# Fitting a nanobody to the β-sheet face of RelE

This site on RelE, a bacterial addiction module toxin, mixes two kinds of chemistry. Its strands and loops set valine, leucine and isoleucine among arginines and acidic residues, so a binder has to cover nonpolar surface without burying charges that lack a partner. Here we compare variants of a 122-residue nanobody against it. Nothing is measured in the lab; both the structures and the outcomes are computed.

Target sequence: MALKLDLERRARDFLDGLPAKQFRQVAVRLFDLLRDPDAPDTSALKNSPYRRADVGEYRIVYRVAVDVLIVPLVGRIYGG

Starting nanobody: EVQLVESGGGVVQPGGSLRLSCAASGFTFSDYYMYWYRQAAGIERELIASISGDGSASYVDSVKGRFTISRDNSENTMYLQMNSLRAEDTGLYYCARDWFVLGPDIEYYGYWGQGTLVTVSS

Structure prediction before any mutation:
Amino acid sequence: MALKLDLERRARDFLDGLPAKQFRQVAVRLFDLLRDPDAPDTSALKNSPYRRADVGEYRIVYRVAVDVLIVPLVGRIYGG
Amino acid sequence: EVQLVESGGGVVQPGGSLRLSCAASGFTFSDYYMYWYRQAAGIERELIASISGDGSASYVDSVKGRFTISRDNSENTMYLQMNSLRAEDTGLYYCARDWFVLGPDIEYYGYWGQGTLVTVSS
């Protein structure tokens, strides 16, 4: 059964500000997460119900709640 | 400072009802998903219901049809109406919201109340 996607306001606003290519890059990653939210290239955020997934220079923070993949935050990975 | 205060727990017989409240302060309540969790003795906290800022609700199968999550954004309060209670619903009930701090990396902070105890016993 496919998960539903719910981007919270902060995550939606971030995506709306991306250039078209970067938007598509993140969108493809989100569809991959809907198919397999626990894929080996994702990781749990410590002491939280959330996971993270990276795509290019971006990080997606998400969780699965029942049948919804909830995304409260998408951000740029800070180099370091 | 962010505060979440649960209330409304108590002792009821199977088949009974309770209404839990979660009073929130210190943040823009309507901007956040809110959650109800419960914790029975010896078990990890489990998510039971969630509600978006604009009121869209989701429930785990074990409570679907019996529990109703709601929120009143003008009163900064979330509710859980629990009907047809069963012994397995016994536990400490928490309301929660998430917080993320943007910095050199993304940092997560969960905010939880102290919980309100629900005991369903015959």
């Amino acid at each position: 059964m496919a998960l539903k996607l719910d981007l919270e306001r902060r995550a939606r606003d971030f995506l709306d500000g991306l250039p078209a290519k970067q938007f598509r890059q993140v969108a493809v990653r989100l569809f991959d997460l809907l198919r397999d939210p626990d894929a080996p290239d994702t990781s749990a955020l410590k002491n939280s119900p959330y996971r993270r997934a990276d795509v290019g220079e971006y990080r997606i923070v998400y969780r699965v709640a029942v049948d919804v993949l909830i995304v409260p935050l998408v951000g740029r990975i800070y180099g370091g | 400072e962010v505060q979440l205060v649960e209330s409304g727990g108590g002792v009821v017989q199977p088949g009974g009802s309770l209404r839990l409240s979660c009073a929130a302060s210190g943040f823009t309540f309507s901007d956040y998903y809110m959650y109800w969790y419960r914790q029975a003795a010896g078990i990890e906290r489990e998510l039971i219901a969630s509600i978006s800022g604009d009121g869209s609700a989701s429930y785990v199968d074990s409570v679907k049809g019996r529990f109703t999550i709601s929120r009143d954004n003008s009163e900064n309060t979330m509710y859980l109406q629990m009907n047809s209670l069963r012994a397995e619903d016994t536990g400490l009930y928490y309301c929660a919201r998430d917080w993320f701090v943007l910095g050199p990396d993304i940092e997560y902070y969960g905010y939880w109340g102290q919980g309100t105890l629900v005991t369903v016993s015959s």

Numbering is sequential along each chain and follows no antibody scheme. Each trial makes one substitution in the reference, the best design so far, which at first is the starting nanobody.

## CDR3 and the target's N-terminal region

In the first trial, the binder bearing Y108W is predicted to hold the target less well than the reference. Tryptophan keeps this CDR3 position aromatic but enlarges the ring system and drops the hydroxyl. Neither design can be placed reliably on RelE, so there are no contacts to explain the difference, and Y108 stays.

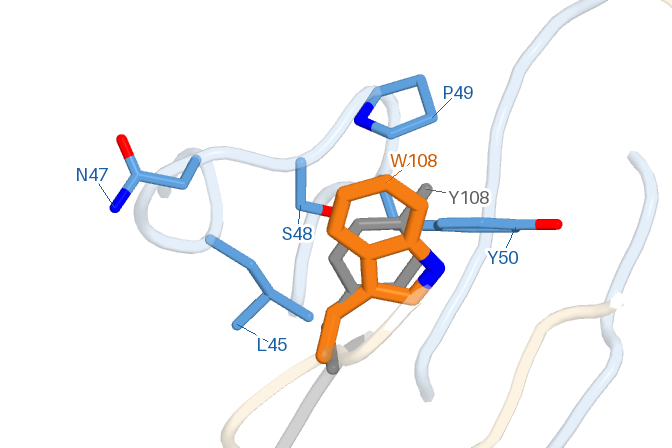
Y108W with target L45, N47, S48, P49 and Y50, showing the old side chain in gray, the new one in orange and target residues in blue. Dashes in these pictures mark polar contacts in a single prediction; some don't hold up in repeat predictions, and the text doesn't count them.

Next the binder is changed by W99D, also in CDR3, and what follows is a large gain in predicted binding. With tryptophan there is no trustworthy docked arrangement, whereas with aspartate the complex takes shape and D99 forms a salt bridge to R10 on a target helix. Giving that arginine a countercharge is the likely benefit, although removing a bulky ring may also help. W99D enters the reference.

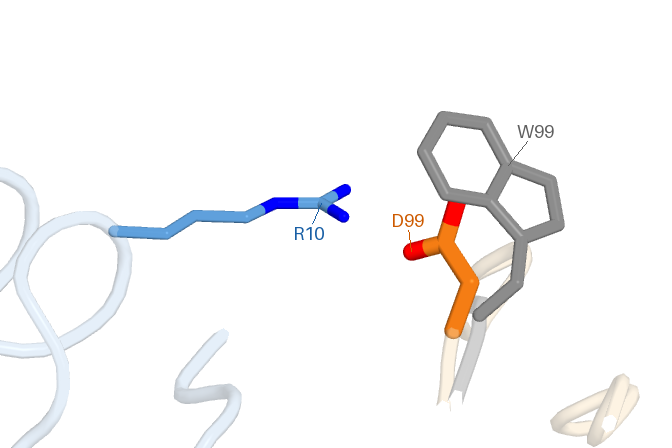
W99D shown with target R10.

Y32N, in CDR1, is expected to raise affinity, and it is carried forward. Tyrosine and asparagine both only graze target E8, so the local contacts do not account for the gain. Elsewhere, binder I106 now rests against target L73, which suggests that the smaller residue may let CDR3 settle differently.

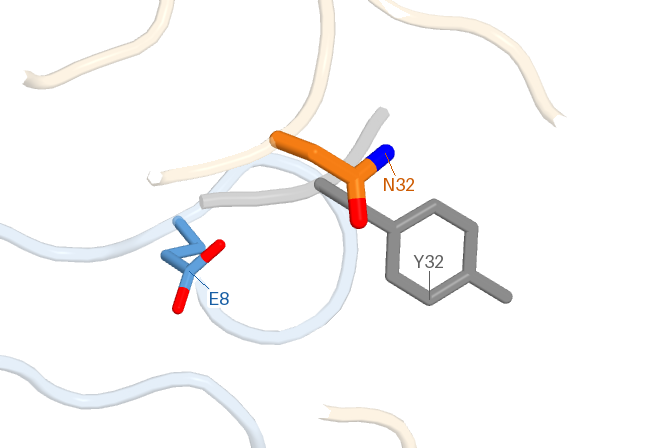
Y32N shown with target E8.

## CDR3 over the sheet

The short version for F100V is likely better binding. Both residues make a backbone hydrogen bond to target R10 and lie against target Y50, V61 and P72, but valine trades the ring's contact with target L45 for one with L73. The bridge from binder D99 to target R10, absent from the preceding model, returns, while binder I106 leaves target L73. My reading is that a compact, β-branched side chain seats the loop better on this patch. Valine is kept.

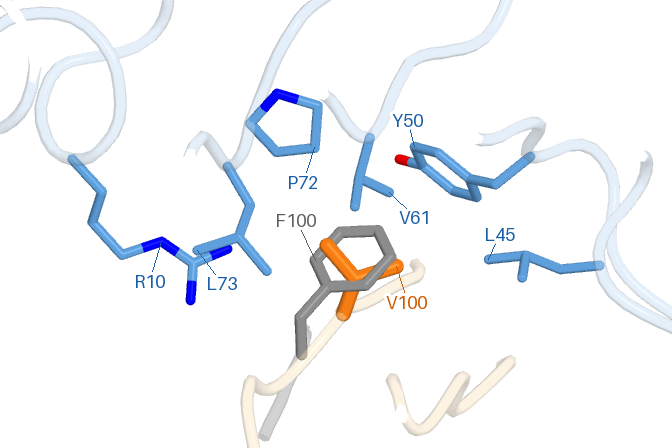
F100V among target R10, L45, Y50, V61, P72 and L73.

Following L102F, the modelled complex is more stable, and this variant becomes the reference. Leucine reaches target L73 and G75; phenylalanine keeps both and adds V61 and V74. A broad, flat ring plausibly covers more of the sheet, particularly beside a glycine, which has no side chain to get in the way.

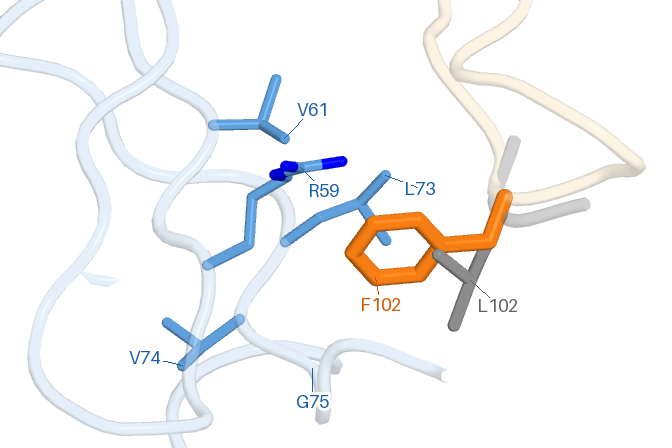
L102F with target R59, V61, L73, V74 and G75.

## Around the target's Y50 loop and neighbouring strands

The binder carrying Y108T is predicted to bind less tightly than the reference. The CDR3 tyrosine lies along target N47, S48, P49 and Y50. Threonine gains a hydrogen bond to S48 but covers only S48 and Y50, and binder Y35 loses its hydrogen bond to target R63. The new polar contact apparently cannot repay the loss of a ring spread along this proline-containing loop, so tyrosine stays.

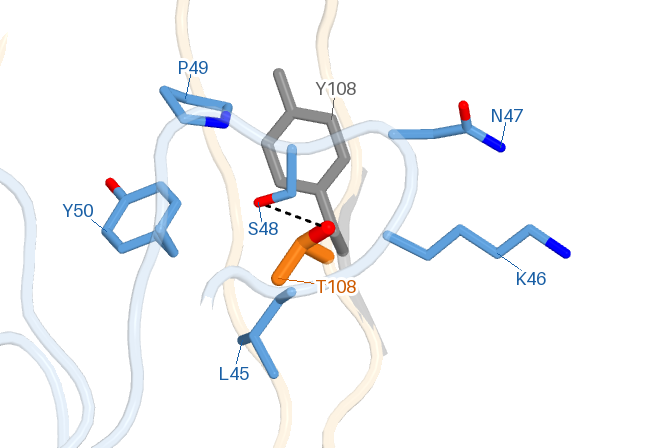
Y108T beside the target stretch from L45 to Y50.

Changing the binder by Y35H, in CDR1, impairs computed binding. Tyrosine hydrogen-bonds to target R63 and presses against both R63 and I70, whereas histidine only brushes those two and target A65. It is probably too short to put a polar atom where the tyrosine hydroxyl sits. The reference keeps Y35.

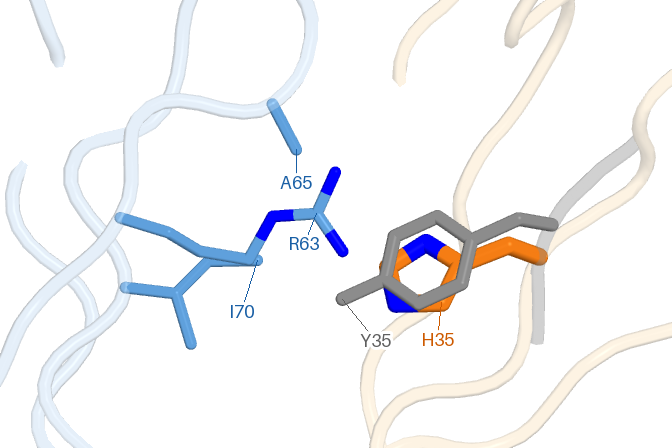
Y35H with target R63, A65 and I70.

I106H, in CDR3, is expected to lower affinity sharply and is set aside. Isoleucine nestles against target L45, R52 and V61, while histidine finds no lasting contact. Other links go as well: binder Y35 loses its hydrogen bond to target R63, binder D99 its salt bridge to target R10, and binder F102 its contact with target V61. I take this to mean that an aliphatic side chain here helps position much of the interface, a job the more polar imidazole does poorly.

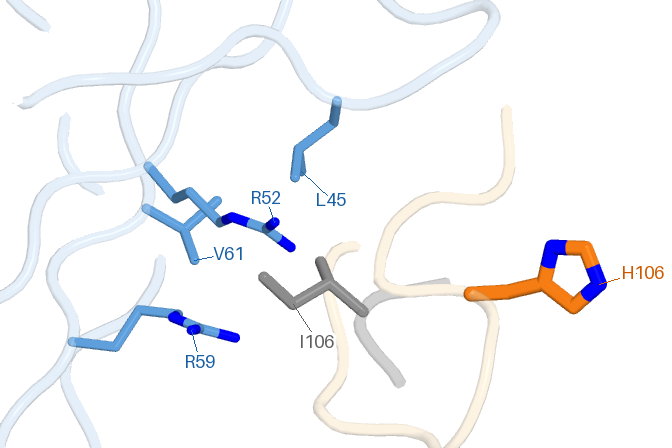
I106H with target L45, R52, R59 and V61.

For Y108D, the verdict is likely much worse binding. Tyrosine spans the target loop from N47 to Y50, but the aspartate variant cannot be docked with any confidence. Presumably a short carboxylate, which is costly to take out of water, cannot stand in for the ring's broad surface. The reference is unchanged.

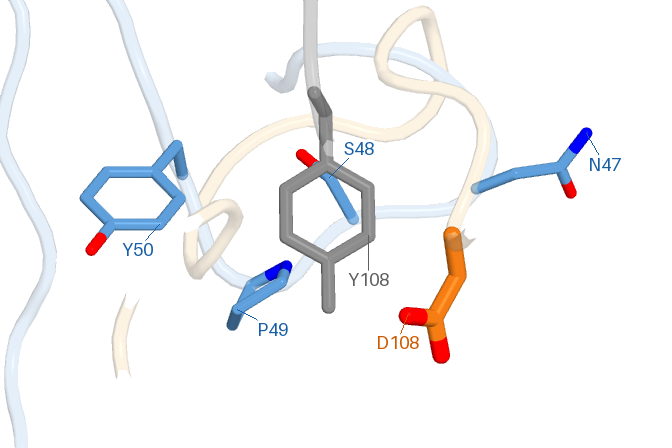
Y108D laid onto the earlier design's pose, with target N47, S48, P49 and Y50.

After Y33E, in CDR1, the complex is predicted to be far less stable, so Y33 is retained. The tyrosine hydrogen-bonds to target D6 and leans on D6 and I70; with glutamate, no dependable binding arrangement emerges. The likely trouble is that the substitution removes both a ring and a hydrogen-bond donor while bringing a negative charge toward an aspartate.

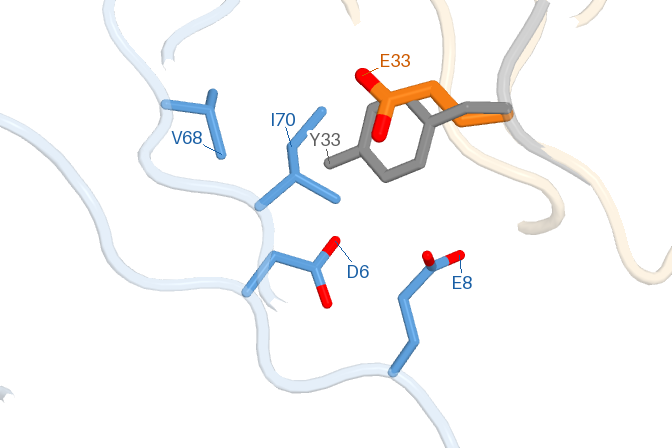
Y33E laid onto the earlier design's pose, with target D6, E8, V68 and I70.

## The target's P72 patch and V66 loop

The binder bearing V100M is predicted to stick far less well than the reference and is dropped. Locally little changes, since methionine keeps the backbone hydrogen bond to target R10 and the contacts with target Y50, V61, P72 and L73. The losses lie elsewhere: the hydrogen bond from binder Y35 to target R63, and the packing of binder F102 and I106 against target V61 and R52, respectively. The longer side chain may prop the two surfaces apart.

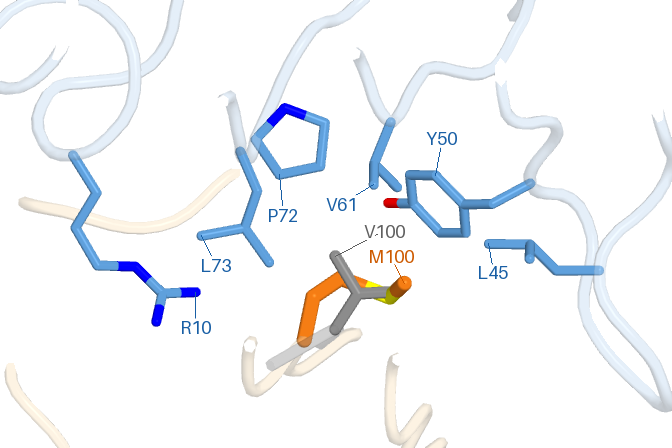
V100M among target R10, L45, Y50, V61, P72 and L73.

With Y59I in CDR2, what follows is stronger predicted binding, and the substitution joins the reference. Neither tyrosine nor isoleucine does more than skim target V66, but the adjacent binder framework residue, V60, now settles against it. The benefit may therefore be indirect, with the smaller side chain letting its neighbour approach the target loop.

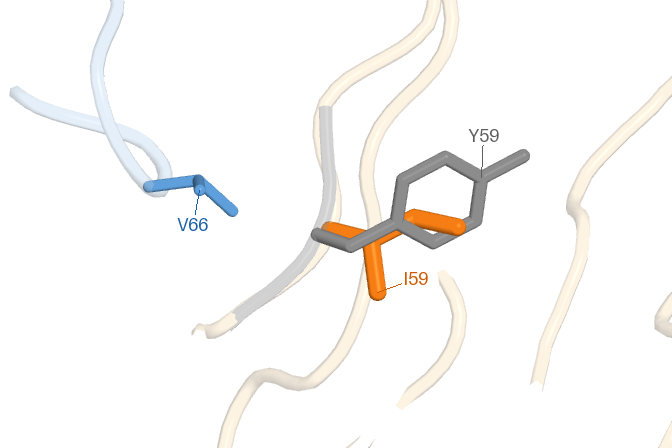
Y59I shown with target V66.

V100L, back in CDR3, is expected to reduce affinity. Leucine preserves the backbone bond to target R10 and meets target Y50, P72 and L73, but misses V61. Binder Y35 and D99 lose their polar links to target R63 and R10, and binder F102 loses a contact it makes with target R59 in the reference. Valine stays, and its advantage over phenylalanine, methionine and leucine points to limited room here.

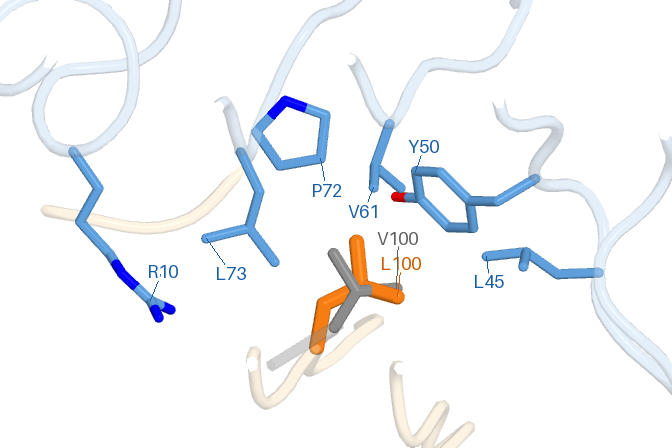
V100L among target R10, L45, Y50, V61, P72 and L73.

In brief, S58M in CDR2 likely weakens binding. Serine touches target V66 and hydrogen-bonds to target D67. Methionine keeps V66 and reaches target V68 but gives up the hydrogen bond. Added nonpolar contact seems to be worth less here than a hydroxyl paired with the aspartate, and S58 remains.

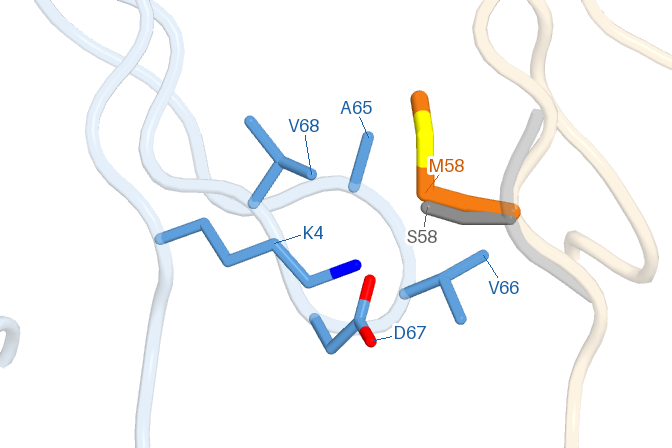
S58M with target K4, A65, V66, D67 and V68.

## CDR3 beside target P49 and R10

Following Y108D, now made in the reference that carries I59, the modelled complex is far less stable. Tyrosine here covers target S48, P49 and Y50, and aspartate again leaves the binder without a reliable placement. The change in CDR2 evidently does not make the ring dispensable, and Y108 is kept.

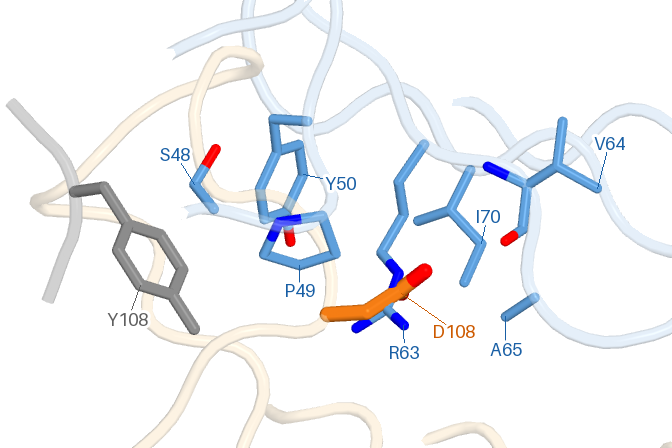
Y108D laid onto the earlier design's pose, with target S48, P49, Y50, R63, V64, A65 and I70.

The binder bearing V101W is predicted to hold the target about as well as the reference. Valine and tryptophan alike make only glancing contact with target R10 and L73. That so much extra bulk matters so little suggests that this side chain points mostly away from the interface. With no clear gain, V101 stays.

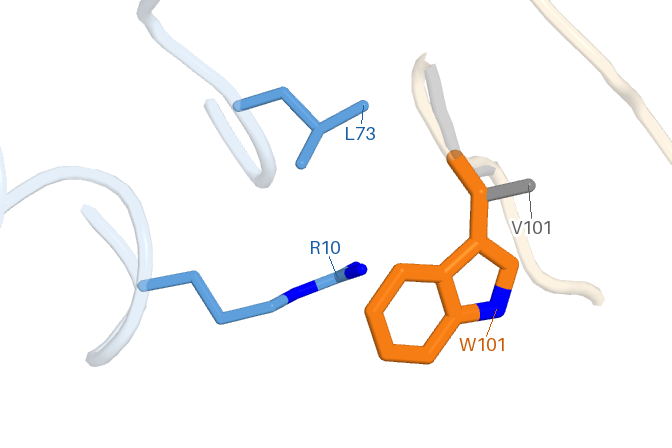
V101W with target R10 and L73.

## The interface as a whole

The best design of the series carries Y32N, Y59I, W99D, F100V and L102F. Its predicted binding is far better than that of the starting nanobody, and its interface is modelled with confidence.

Final sequence: EVQLVESGGGVVQPGGSLRLSCAASGFTFSDNYMYWYRQAAGIERELIASISGDGSASIVDSVKGRFTISRDNSENTMYLQMNSLRAEDTGLYYCARDDVVFGPDIEYYGYWGQGTLVTVSS

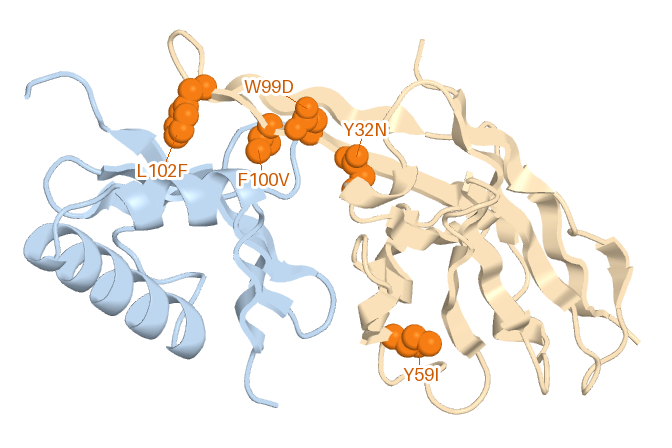
The whole final complex, with the target in pale blue, the binder in pale orange and the side chains that differ from the start as orange spheres.

The predictions favor a CDR3 that covers the target's nonpolar surface with carefully sized side chains. That means a compact valine at binder position 100 against target Y50, V61, P72 and L73, and a phenylalanine at 102 across target V61 and the L73 to G75 strand. It also means an aliphatic isoleucine at 106 by target L45, R52, R59 and V61, and a tyrosine at 108 along target S48 to Y50.

Around that core, they favor partners for the target's charges. Binder D99 pairs with target R10, and binder Y35 hydrogen-bonds to target R63. Binder Y37 and D98 also engage R63, though neither is varied here. The hydroxyl-bearing Y33 and S58 of the binder meet target D6 and D67, while framework residues L47 and V60 rest on target V66. Asparagine at binder position 32 and isoleucine at 59 do better than tyrosine, probably indirectly, and position 101 tolerates tryptophan without benefit.

The choices that the predictions disfavor in the binder are tryptophan at 99, side chains larger than valine at 100, histidine at 35 or 106, methionine at 58, and threonine or tryptophan at 108. They weigh heavily against a carboxylate in place of Y33 or Y108: even on this arginine-rich face, the only added negative charge they favor is the one that meets an arginine directly.